How does a small protein hold on to a surface where aromatic rings, aliphatic side chains and prolines lie beside charges and exposed backbone? The oily groups gain from being covered, while the polar ones need partners to replace any water they lose. This is the problem posed by a site on a glyoxalase-like domain-containing protein from Actinomycetes.

The target's sequence is: MDRSSAPVQVVVDCLDPASLVEFWAAALAPRGYGVPAPPGGFADWPAFLAAQGIPEERWNDASALEAPGQPRIFFQRVPEPRSGKNRVHLDLLGGGGPSVPMDEQRARVAAEVERLVALGATRGDEHAEMGVHWVTMQDPEGNEFCV

The starting design, a 68-residue minibinder, is: QEEVDEEILEEALAYFESQIREALRKGWDVTIRAFRDPEEGTVFVFVIFENPETGDIAWNYVTVEERR

This is the structural model for those sequences.
């Protein structure tokens, strides 16, 4: 009877799925996320897509990140650049939550910010509220997220 | 060569159900291919949507874990 048993996934509209997924794969690798490999027997994604009859100009229309037991993240090419503020954003919980002492939260968040900047993110503002510390960030396409 | 569990097929196809329905409603061709990886215990499902009048094409995929 449950017609809503379909999985929930996060969809990221982006200009360049291949480039943006490279950032997020590296950013989320510690959580087990990765870009799925093409099926066995193909050297790489281009070889697979060509074998399926997909024209080269469509090869960068999509990408995805998958991790066991976690929501799929699908990257979908759109022609429009991002504008305005995000109404939804990812929170990586880099500080570990309010049960972690504030000094340790700040150290964990600072380490994550440094790592993510090295991968191509842009650092935004620091915040502390209700025993939780975080930093706002932007991915390489300017999508806001928190650490 | 081995059959894919019905529950696994249902899980994989759920990702594309609305896309498949819309494509078929519009008279597009839909091709679905499944690739089983017994070593990893996964099924890779690939879908292709093609407009037969214009040749426009779109695709999507998902990997699901087999439950055994």
């Amino acid at each position: 009877m449950d017609r809503s048993s379909a999985p929930v996934q996060v969809v990221v509209d982006c200009l360049d799925p291949a480039s943006l997924v490279e950032f997020w794969a590296a950013a989320l690798a510690p959580r087990g996320y990765g870009v799925p490999a093409p099926p066995g027997g193909f050297a790489d994604w281009p070889a697979f897509l060509a074998a399926q009859g997909i024209p080269e100009e469509r090869w960068n229309d999509a990408s995805a990140l998958e991790a066991p037991g976690q929501p799929r993240i699908f990257f979908q090419r759109v022609p429009e650049p991002r504008s305005g503020k995000n109404r939804v954003h990812l929170d990586l919980l880099g500080g570990g939550g309010p049960s972690v002492p504030m000094d340790e939260q700040r150290a964990r968040v600072a380490a994550e910010v440094e790592r993510l900047v090295a991968l191509g993110a842009t650092r935004g503002d620091e915040h502390a509220e209700m025993g939780v510390h975080w930093v706002t960030m932007q991915d390489p396409e300017g999508n806001e997220f928190c650490v | 060569q081995e059959e894919v569990d019905e529950e696994i097929l249902e899980e994989a196809l759920a990702y594309f159900e609305s896309q498949i329905r819309e494509a078929l409603r519009k008279g597009w061709d839909v091709t679905i291919r499944a690739f089983r990886d017994p070593e990893e215990g996964t099924v890779f499902v690939f879908v292709i949507f093609e407009n037969p009048e214009t040749g426009d094409i779109a695709w999507n995929y998902v990997t699901v874990e087999e439950r055994r």

Every structure and every effect on binding described here is computed rather than measured. The binder meets the target with a helix and three strands. Each step makes several swaps in the best design so far, so a swapped residue is always the binder's.

The first step changes Phe44 to His and Ile48 to Gly on the second strand, and Val62 to Ile on the third. Phe44 lies against the target's Pro39, Trp45 and Phe48, Ile48 against its Ile54, and Val62 against its Arg72. Would this variant improve on the starting design?

No, it is a large predicted setback, and the binder cannot be placed reliably on the target. A more polar ring and a flexible glycine within a strand could each weaken the nonpolar face.

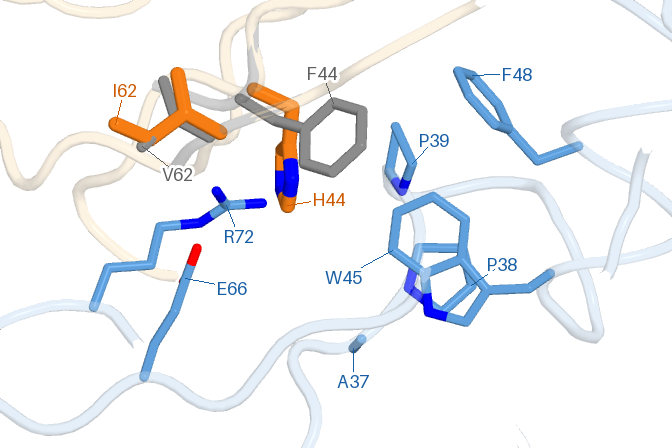
Phe44 to His and Val62 to Ile, with old side chains gray, new ones orange, and target residues including Pro39, Trp45, Phe48 and Arg72 blue. The close-ups each come from a single predicted structure, whose polar contacts are dashed; the discussion ignores those that don't recur across predictions.

Next come Arg33 to Tyr on the first strand, and Asp56 to Glu, Thr63 to Asp and Glu65 to Asp on the third. Arg33 and Thr63 hydrogen-bond to the target's Gln52 and Glu66 respectively, while Asp56 grazes its Arg58 and Glu65 its Pro68. Does this variant bind more tightly?

No, predicted binding is far weaker. Glu56 forms a salt bridge with the target's Arg58, but Tyr33 loses the bond to its Gln52, and Asp63 puts a negative charge beside its Glu66. These costs probably outweigh the new bridge.

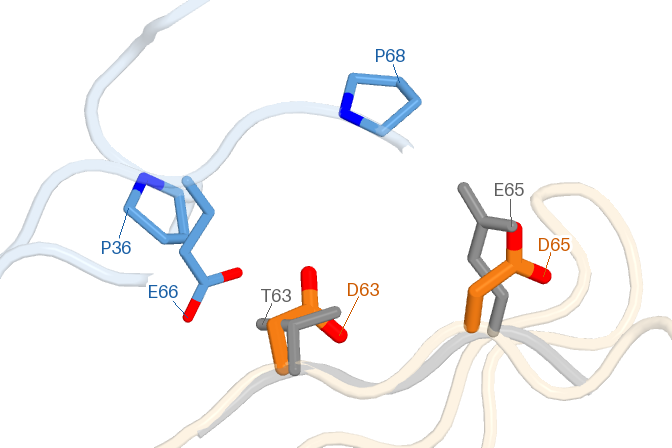
Thr63 to Asp and Glu65 to Asp, with the target's Pro36, Glu66 and Pro68.

Consider Phe44 to Asn, Phe46 to Tyr and Glu65 to His. Both phenylalanines touch the target's Phe48 from the second strand, and Phe46 also reaches its Leu49, Gln52 and Ile54. Is binding preserved, improved or reduced?

It is sharply reduced in the prediction, with no dependable bound structure. Polar groups plausibly suit this oily patch poorly.

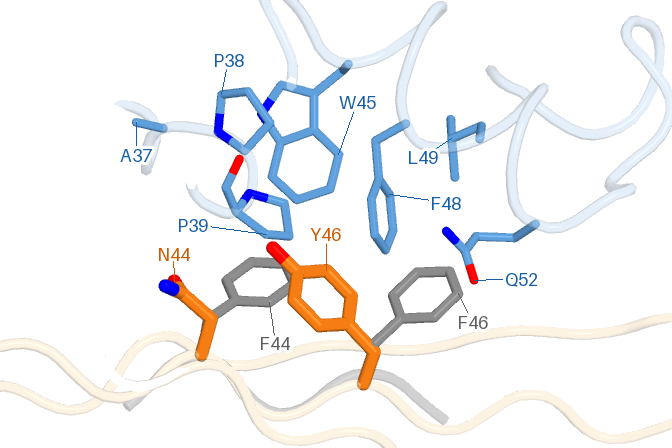
Phe46 to Tyr and Phe44 to Asn, with the target's Pro39, Trp45, Phe48 and Leu49.

Now take Asn51 to Asp, Tyr61 to Phe and the binder's Glu66 to Asp. Only Tyr61, on the third strand, steadily touches the target, meeting its Pro36, Trp45 and Ala64. It hydrogen-bonds to the Ala64 backbone and, through its own backbone, to the target's Arg72. Does the binder bind better?

Yes, it is predicted to, and all three swaps are carried forward. Phe61 gives up the bond to Ala64, keeps the other contacts and adds the target's Ser63. Elsewhere, the binder's Glu17 gains a salt bridge to the target's Arg3. The hydroxyl's bond may not have repaid the cost of burying it, although no swap is tested alone.

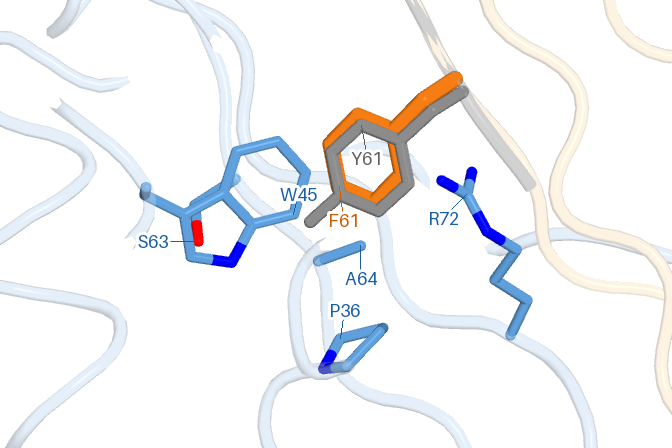
Tyr61 to Phe, with the target's Pro36, Trp45, Ser63, Ala64 and Arg72.

The next step combines Phe35 to Arg, Ile48 to Val and Ile57 to His. Phe35, on the first strand, covers the target's Pro39 and Phe48. Both isoleucines touch its Ile54, and Ile57, on the third strand, also meets its Pro55. Would these swaps strengthen the grip?

No, the modelled grip weakens. Val48 and His57 keep their neighbours, but Arg35 only brushes the target's Pro39, and the binder's Arg33 loses its hydrogen bond. A charged chain seems a poor substitute for the ring.

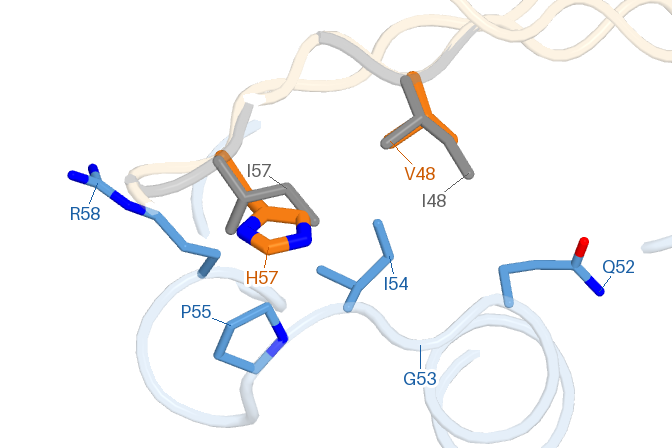
Ile57 to His and Ile48 to Val, with the target's Ile54, Pro55 and Arg58.

Try Glu6 to Ala and Gln19 to Glu in the helix, Pro38 to Glu in a loop, and Glu65 to Pro on the third strand. None of these residues now has a lasting contact with the target. Would the variant improve on the best design so far?

Yes, it is a predicted improvement, and all four swaps are kept. The new residues make no lasting contact either, so the interface does not explain the gain.

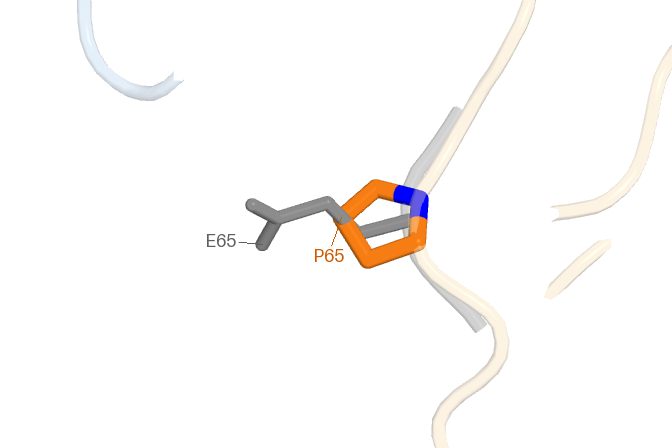
Glu65 to Pro, with no target residue near enough to draw.

Glu3 to Pro and Asp5 to Ser, in the opening loop, come with Ala34 to Pro on the first strand. None of the old residues engages the target. Is binding any tighter?

No, computed binding is essentially unchanged. The replacements also stay out of contact, and the swaps are not kept.

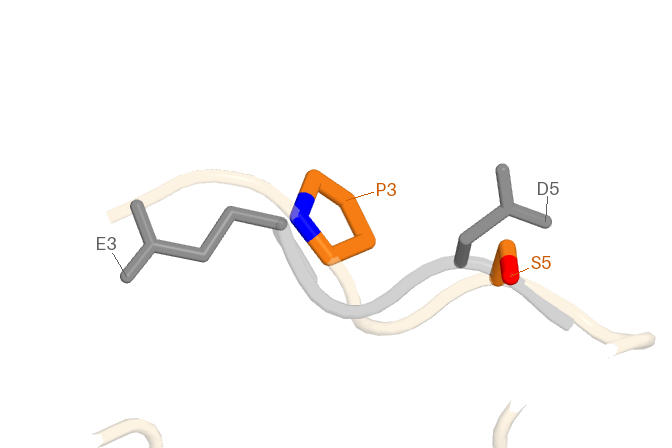
Glu3 to Pro and Asp5 to Ser, with no target residue within drawing range.

Another step makes Arg33 to His, Phe46 to Asn, Asp56 to Val and Phe61 to Leu. Arg33 bonds to the target's Gln52, Asp56 now forms a salt bridge with its Arg58, and the two rings cover the patch around its Trp45 and Phe48. Is binding preserved, improved or reduced?

It is predicted to fall steeply, and no trustworthy arrangement of the complex emerges. With rings and polar partners removed together, the blame cannot be divided.

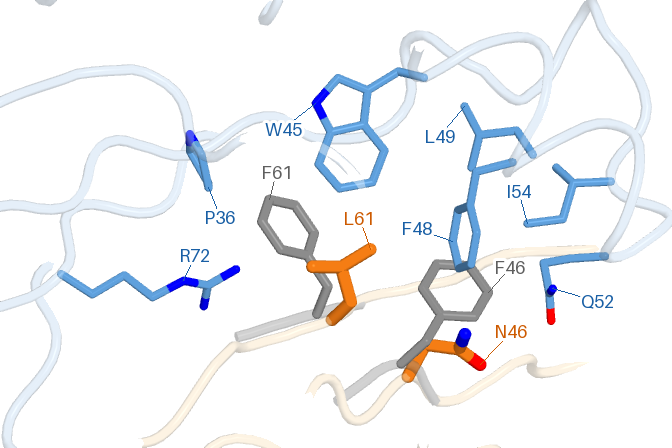
Phe61 to Leu and Phe46 to Asn, with the target's Pro36, Trp45, Phe48 and Leu49.

Consider Glu11 to Asp, Phe44 to Ile, Asn60 to Asp and Phe61 to Tyr. Glu11, in the helix, has no steady partner. Both rings touch the target's Trp45, while Asn60, on the third strand, bonds to its Arg72 and rests against its Phe74. Does the binder bind better?

No, it is expected to bind far worse. Asp60 gains a salt bridge to the target's Arg72, but Ile44 loses its Trp45 and Phe48, and Tyr61 its Ser63 and Ala64. A charge pair apparently cannot make up for the lost packing.

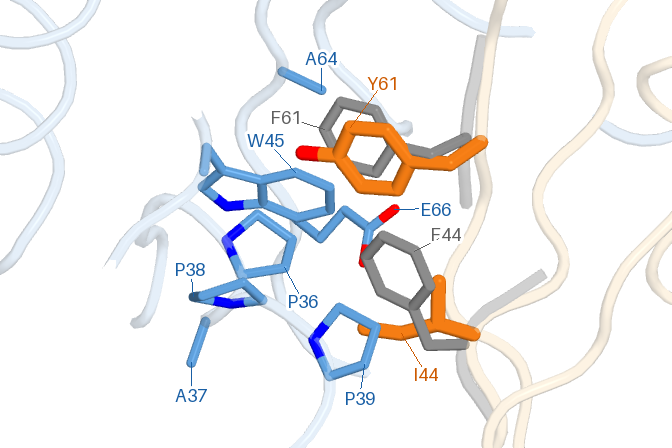
Phe61 to Tyr and Phe44 to Ile, with the target's Pro36, Pro39, Trp45 and Ala64.

Next are Glu11 to Tyr, Tyr15 to Ile, Phe61 to His and Thr63 to His. Tyr15 reaches from the helix to the target's Pro7, Gln9 and Arg72, Phe61 sits in the pocket formed by its Pro36, Trp45, Ser63 and Ala64, and Thr63 bonds to its Glu66. Would the grip strengthen?

No, the predicted grip is much weaker. Tyr11 and Ile15 touch only the target's Pro7, and His61 retains only Trp45 from the pocket, though His63 keeps the bonds to Glu66. Thinner packing at binder positions 15 and 61 is a likely cause.

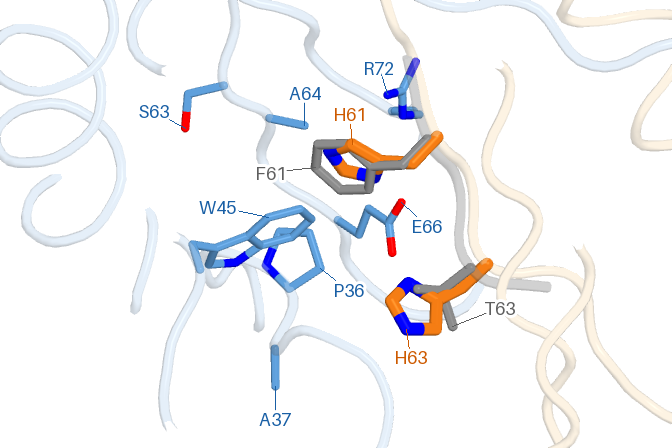
Phe61 to His and Thr63 to His, with the target's Pro36, Trp45, Ala64 and Glu66.

Take Glu11 to Asp, Phe35 to Leu and Ile57 to Thr. Phe35 spans the target's Pro39 and Phe48, and Ile57 its Ile54 and Pro55. Would this be an improvement?

No, it is a computed setback. Leu35 lets go of the target's Phe48, and Thr57 of its Ile54, despite adding a backbone hydrogen bond to its Arg58. The smaller side chains seem to leave nonpolar surface uncovered.

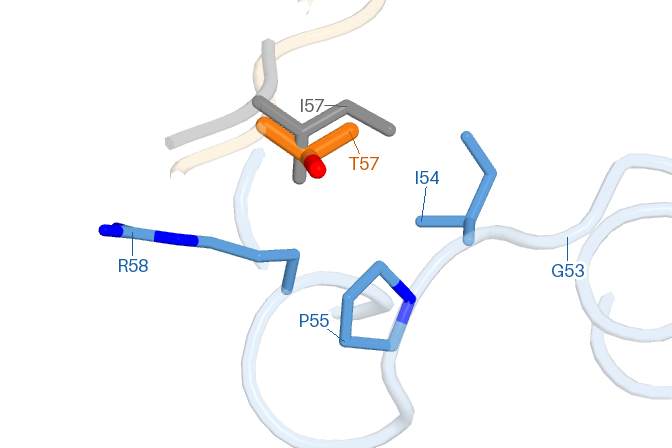
Ile57 to Thr, with the target's Ile54, Pro55 and Arg58.

Arg33 to Lys, Phe35 to Met and Phe61 to Asp replace partners of the target's Gln52, Phe48 and Trp45, in that order. Does this variant bind more tightly?

No, modelled binding is far weaker. Lys33 and Met35 preserve their contacts, but Asp61 loses the target's Pro36, Ser63 and Ala64, and the binder's Thr63 no longer bonds to the target's Glu66. A charge in a largely nonpolar pocket is the likeliest culprit.

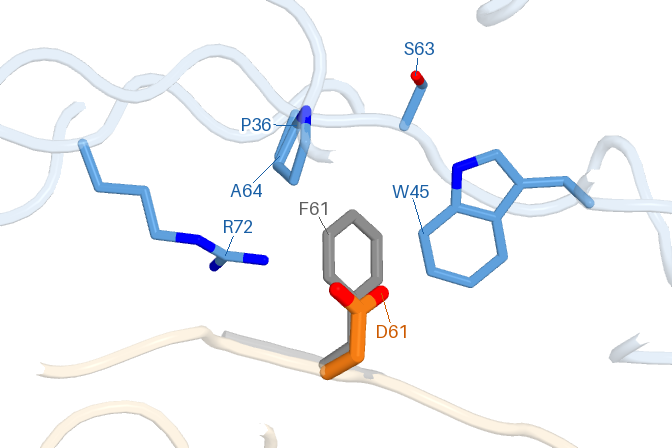
Phe61 to Asp, with the target's Pro36, Trp45, Ser63 and Ala64.

Now try Tyr15 to Phe, Phe35 to Gln and Phe61 to Gln. The old rings lean on the target's Pro7, Pro39 and Pro36 respectively, among other residues. Is binding preserved, improved or reduced?

Predicted binding is greatly reduced. Phe15 keeps the tyrosine's contacts, but Gln35 merely skims the target's Pro39 and Gly40, and Gln61 loses the same pocket neighbours as aspartate did. This suggests that even uncharged polar chains cannot stand in for these rings.

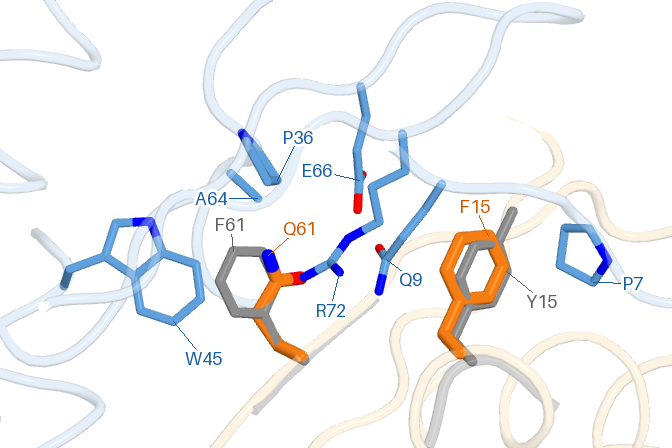
Phe61 to Gln and Tyr15 to Phe, with the target's Pro7, Gln9, Trp45 and Arg72.

The following step joins Ala14 to Gly, Phe44 to Leu, Phe61 to Trp and Thr63 to Phe. Ala14, in the helix, grazes the target's Pro7, the phenylalanines share its Trp45, and Thr63 bonds to its Glu66 through both side chain and backbone. Is binding better?

No, it is computed to be far worse. Leu44 and Trp61 keep most of the packing and Phe63 adds some, but the hydrogen bonds to the target's Glu66 disappear. That loss, crowding by larger rings or a helix loosened by glycine could be responsible.

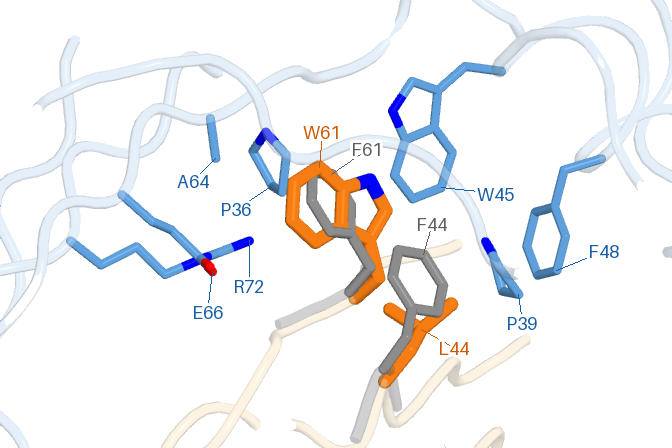
Phe61 to Trp and Phe44 to Leu, with the target's Pro36, Pro39, Trp45 and Phe48.

Arg33 to His, Phe35 to His and Ile57 to Leu alter residues that meet the target's Gln52, Phe48 and Ile54 respectively. Would they strengthen the grip?

No, it is predicted to weaken. Leu57 keeps its neighbours and adds the target's Arg58, but His33 loses the bond to its Gln52 and His35 misses its Phe48. The histidines are therefore the more probable cause.

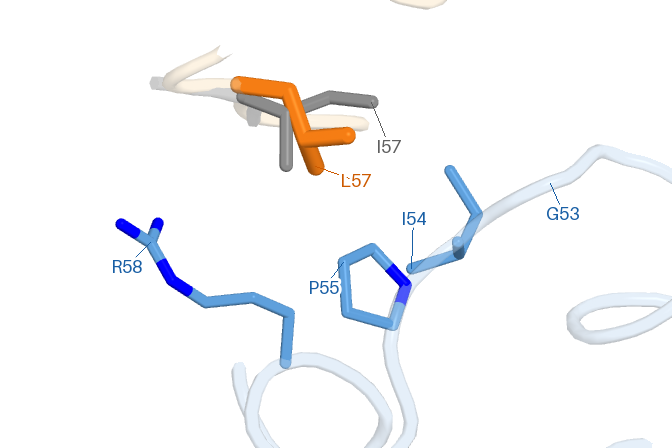
Ile57 to Leu, with the target's Ile54, Pro55 and Arg58.

Consider Phe35 to Trp, Phe44 to Glu, Phe46 to Leu and Asn60 to Gly. The phenylalanines gather around the target's Phe48, and Asn60 meets its Arg72 and Phe74. Would this improve on the best design so far?

No, the prediction is a setback. Glu44 keeps only the target's Pro39, Leu46 loses its Leu49 and Ile54, and Gly60 drops out of contact. However, Trp35 and the binder's Phe61 both cover the target's Pro39 and Phe48, which may explain why the loss is milder than in other steps that replace Phe44.

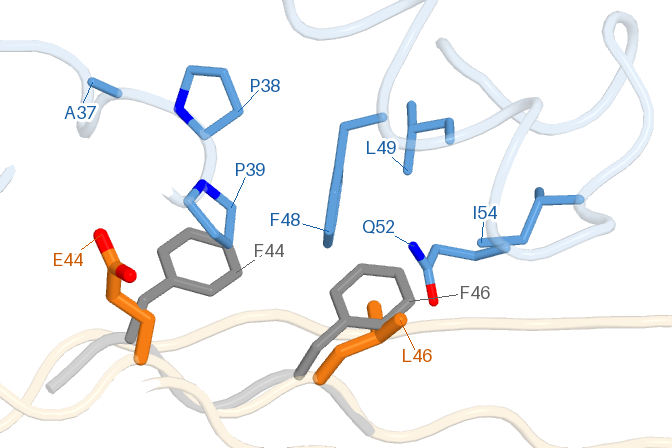
Phe46 to Leu and Phe44 to Glu, with the target's Pro39, Phe48, Leu49 and Ile54.

Take Arg33 to Trp, Phe35 to Tyr, Phe46 to Leu and Phe61 to Tyr. The arginine bonds to the target's Gln52, and the rings line the surface around its Trp45 and Phe48. Is binding tighter?

No, it is expected to be much weaker. Tyr35 holds its contacts, but Trp33 loses the hydrogen bond, Leu46 again misses the target's Leu49 and Ile54, and Tyr61 again misses its Ser63 and Ala64. Shape appears to matter as well as oiliness.

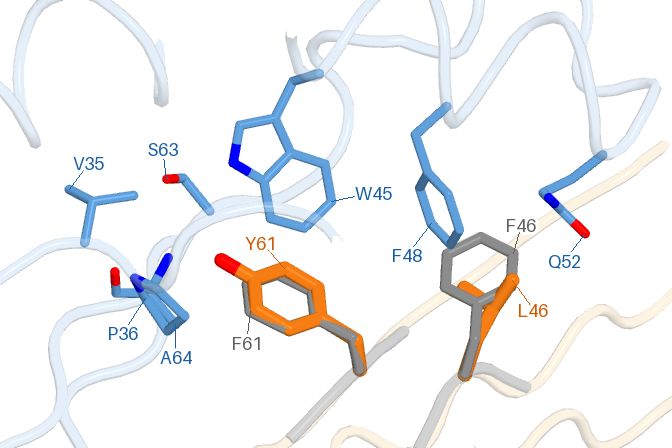
Phe61 to Tyr and Phe46 to Leu, with the target's Trp45, Phe48, Ser63 and Ala64.

Now come Ala14 to Ser, Tyr15 to Phe and Ile57 to Ser. The helix residues lie by the target's Pro7, and Ile57 covers its Ile54 and Pro55. Is binding preserved, improved or reduced?

Computed binding is reduced. Phe15 retains its contacts and Ser14 touches the target only lightly. Ser57 makes a backbone bond to the target's Arg58 but leaves its Ile54 and Pro55, which probably accounts for the decline.

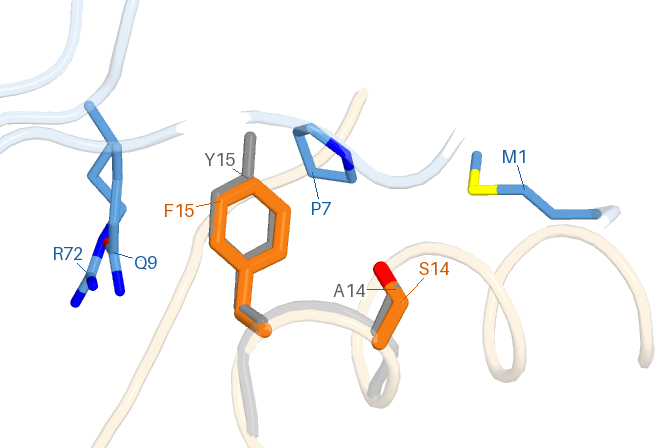
Tyr15 to Phe and Ala14 to Ser, with the target's Met1, Pro7, Gln9 and Arg72.

The best design overall carries Asn51 to Asp, Tyr61 to Phe and Glu66 to Asp from the fourth step, and Glu6 to Ala, Gln19 to Glu, Pro38 to Glu and Glu65 to Pro from the sixth. It is predicted to bind better than the start, with a confidently modelled interface.

Its sequence is: QEEVDAEILEEALAYFESEIREALRKGWDVTIRAFRDEEEGTVFVFVIFEDPETGDIAWNFVTVPDRR

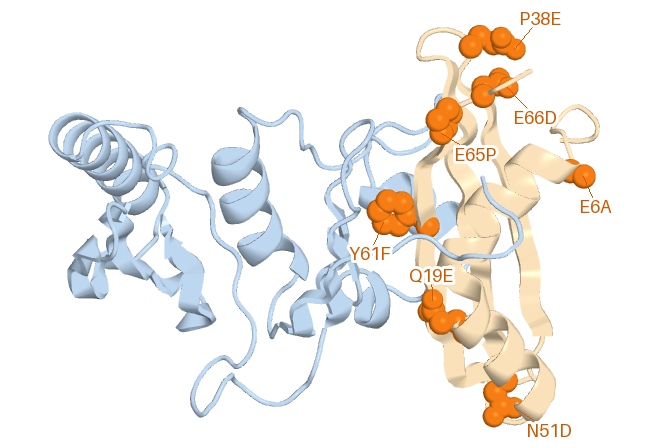
The final complex, with the target pale blue, the binder pale orange and side chains that differ from the start as orange spheres.

What does this target want from a binder? Because the swaps come in groups, each preference is an inference. The predictions favor phenylalanines at binder positions 35, 44, 46 and 61, covering the target's Pro36, Pro39, Trp45, Phe48 and Leu49. Beside them, they favor aliphatic side chains at 48 and 57 against the target's Ile54, and an aromatic ring at 15 against its Pro7, Gln9 and Arg72. The binder's Trp59 also makes broad contact, though it is never varied.

Around this core, the favored design pairs Arg33 with the target's Gln52, Asp56 with its Arg58, Asn60 with its Arg72 and Thr63 with its Glu66. The predictions argue against smaller, polar or charged replacements for the core rings, a small polar residue at 57 and an acid at 63. An added salt bridge does not rescue the variants that also give up packing or hydrogen bonds.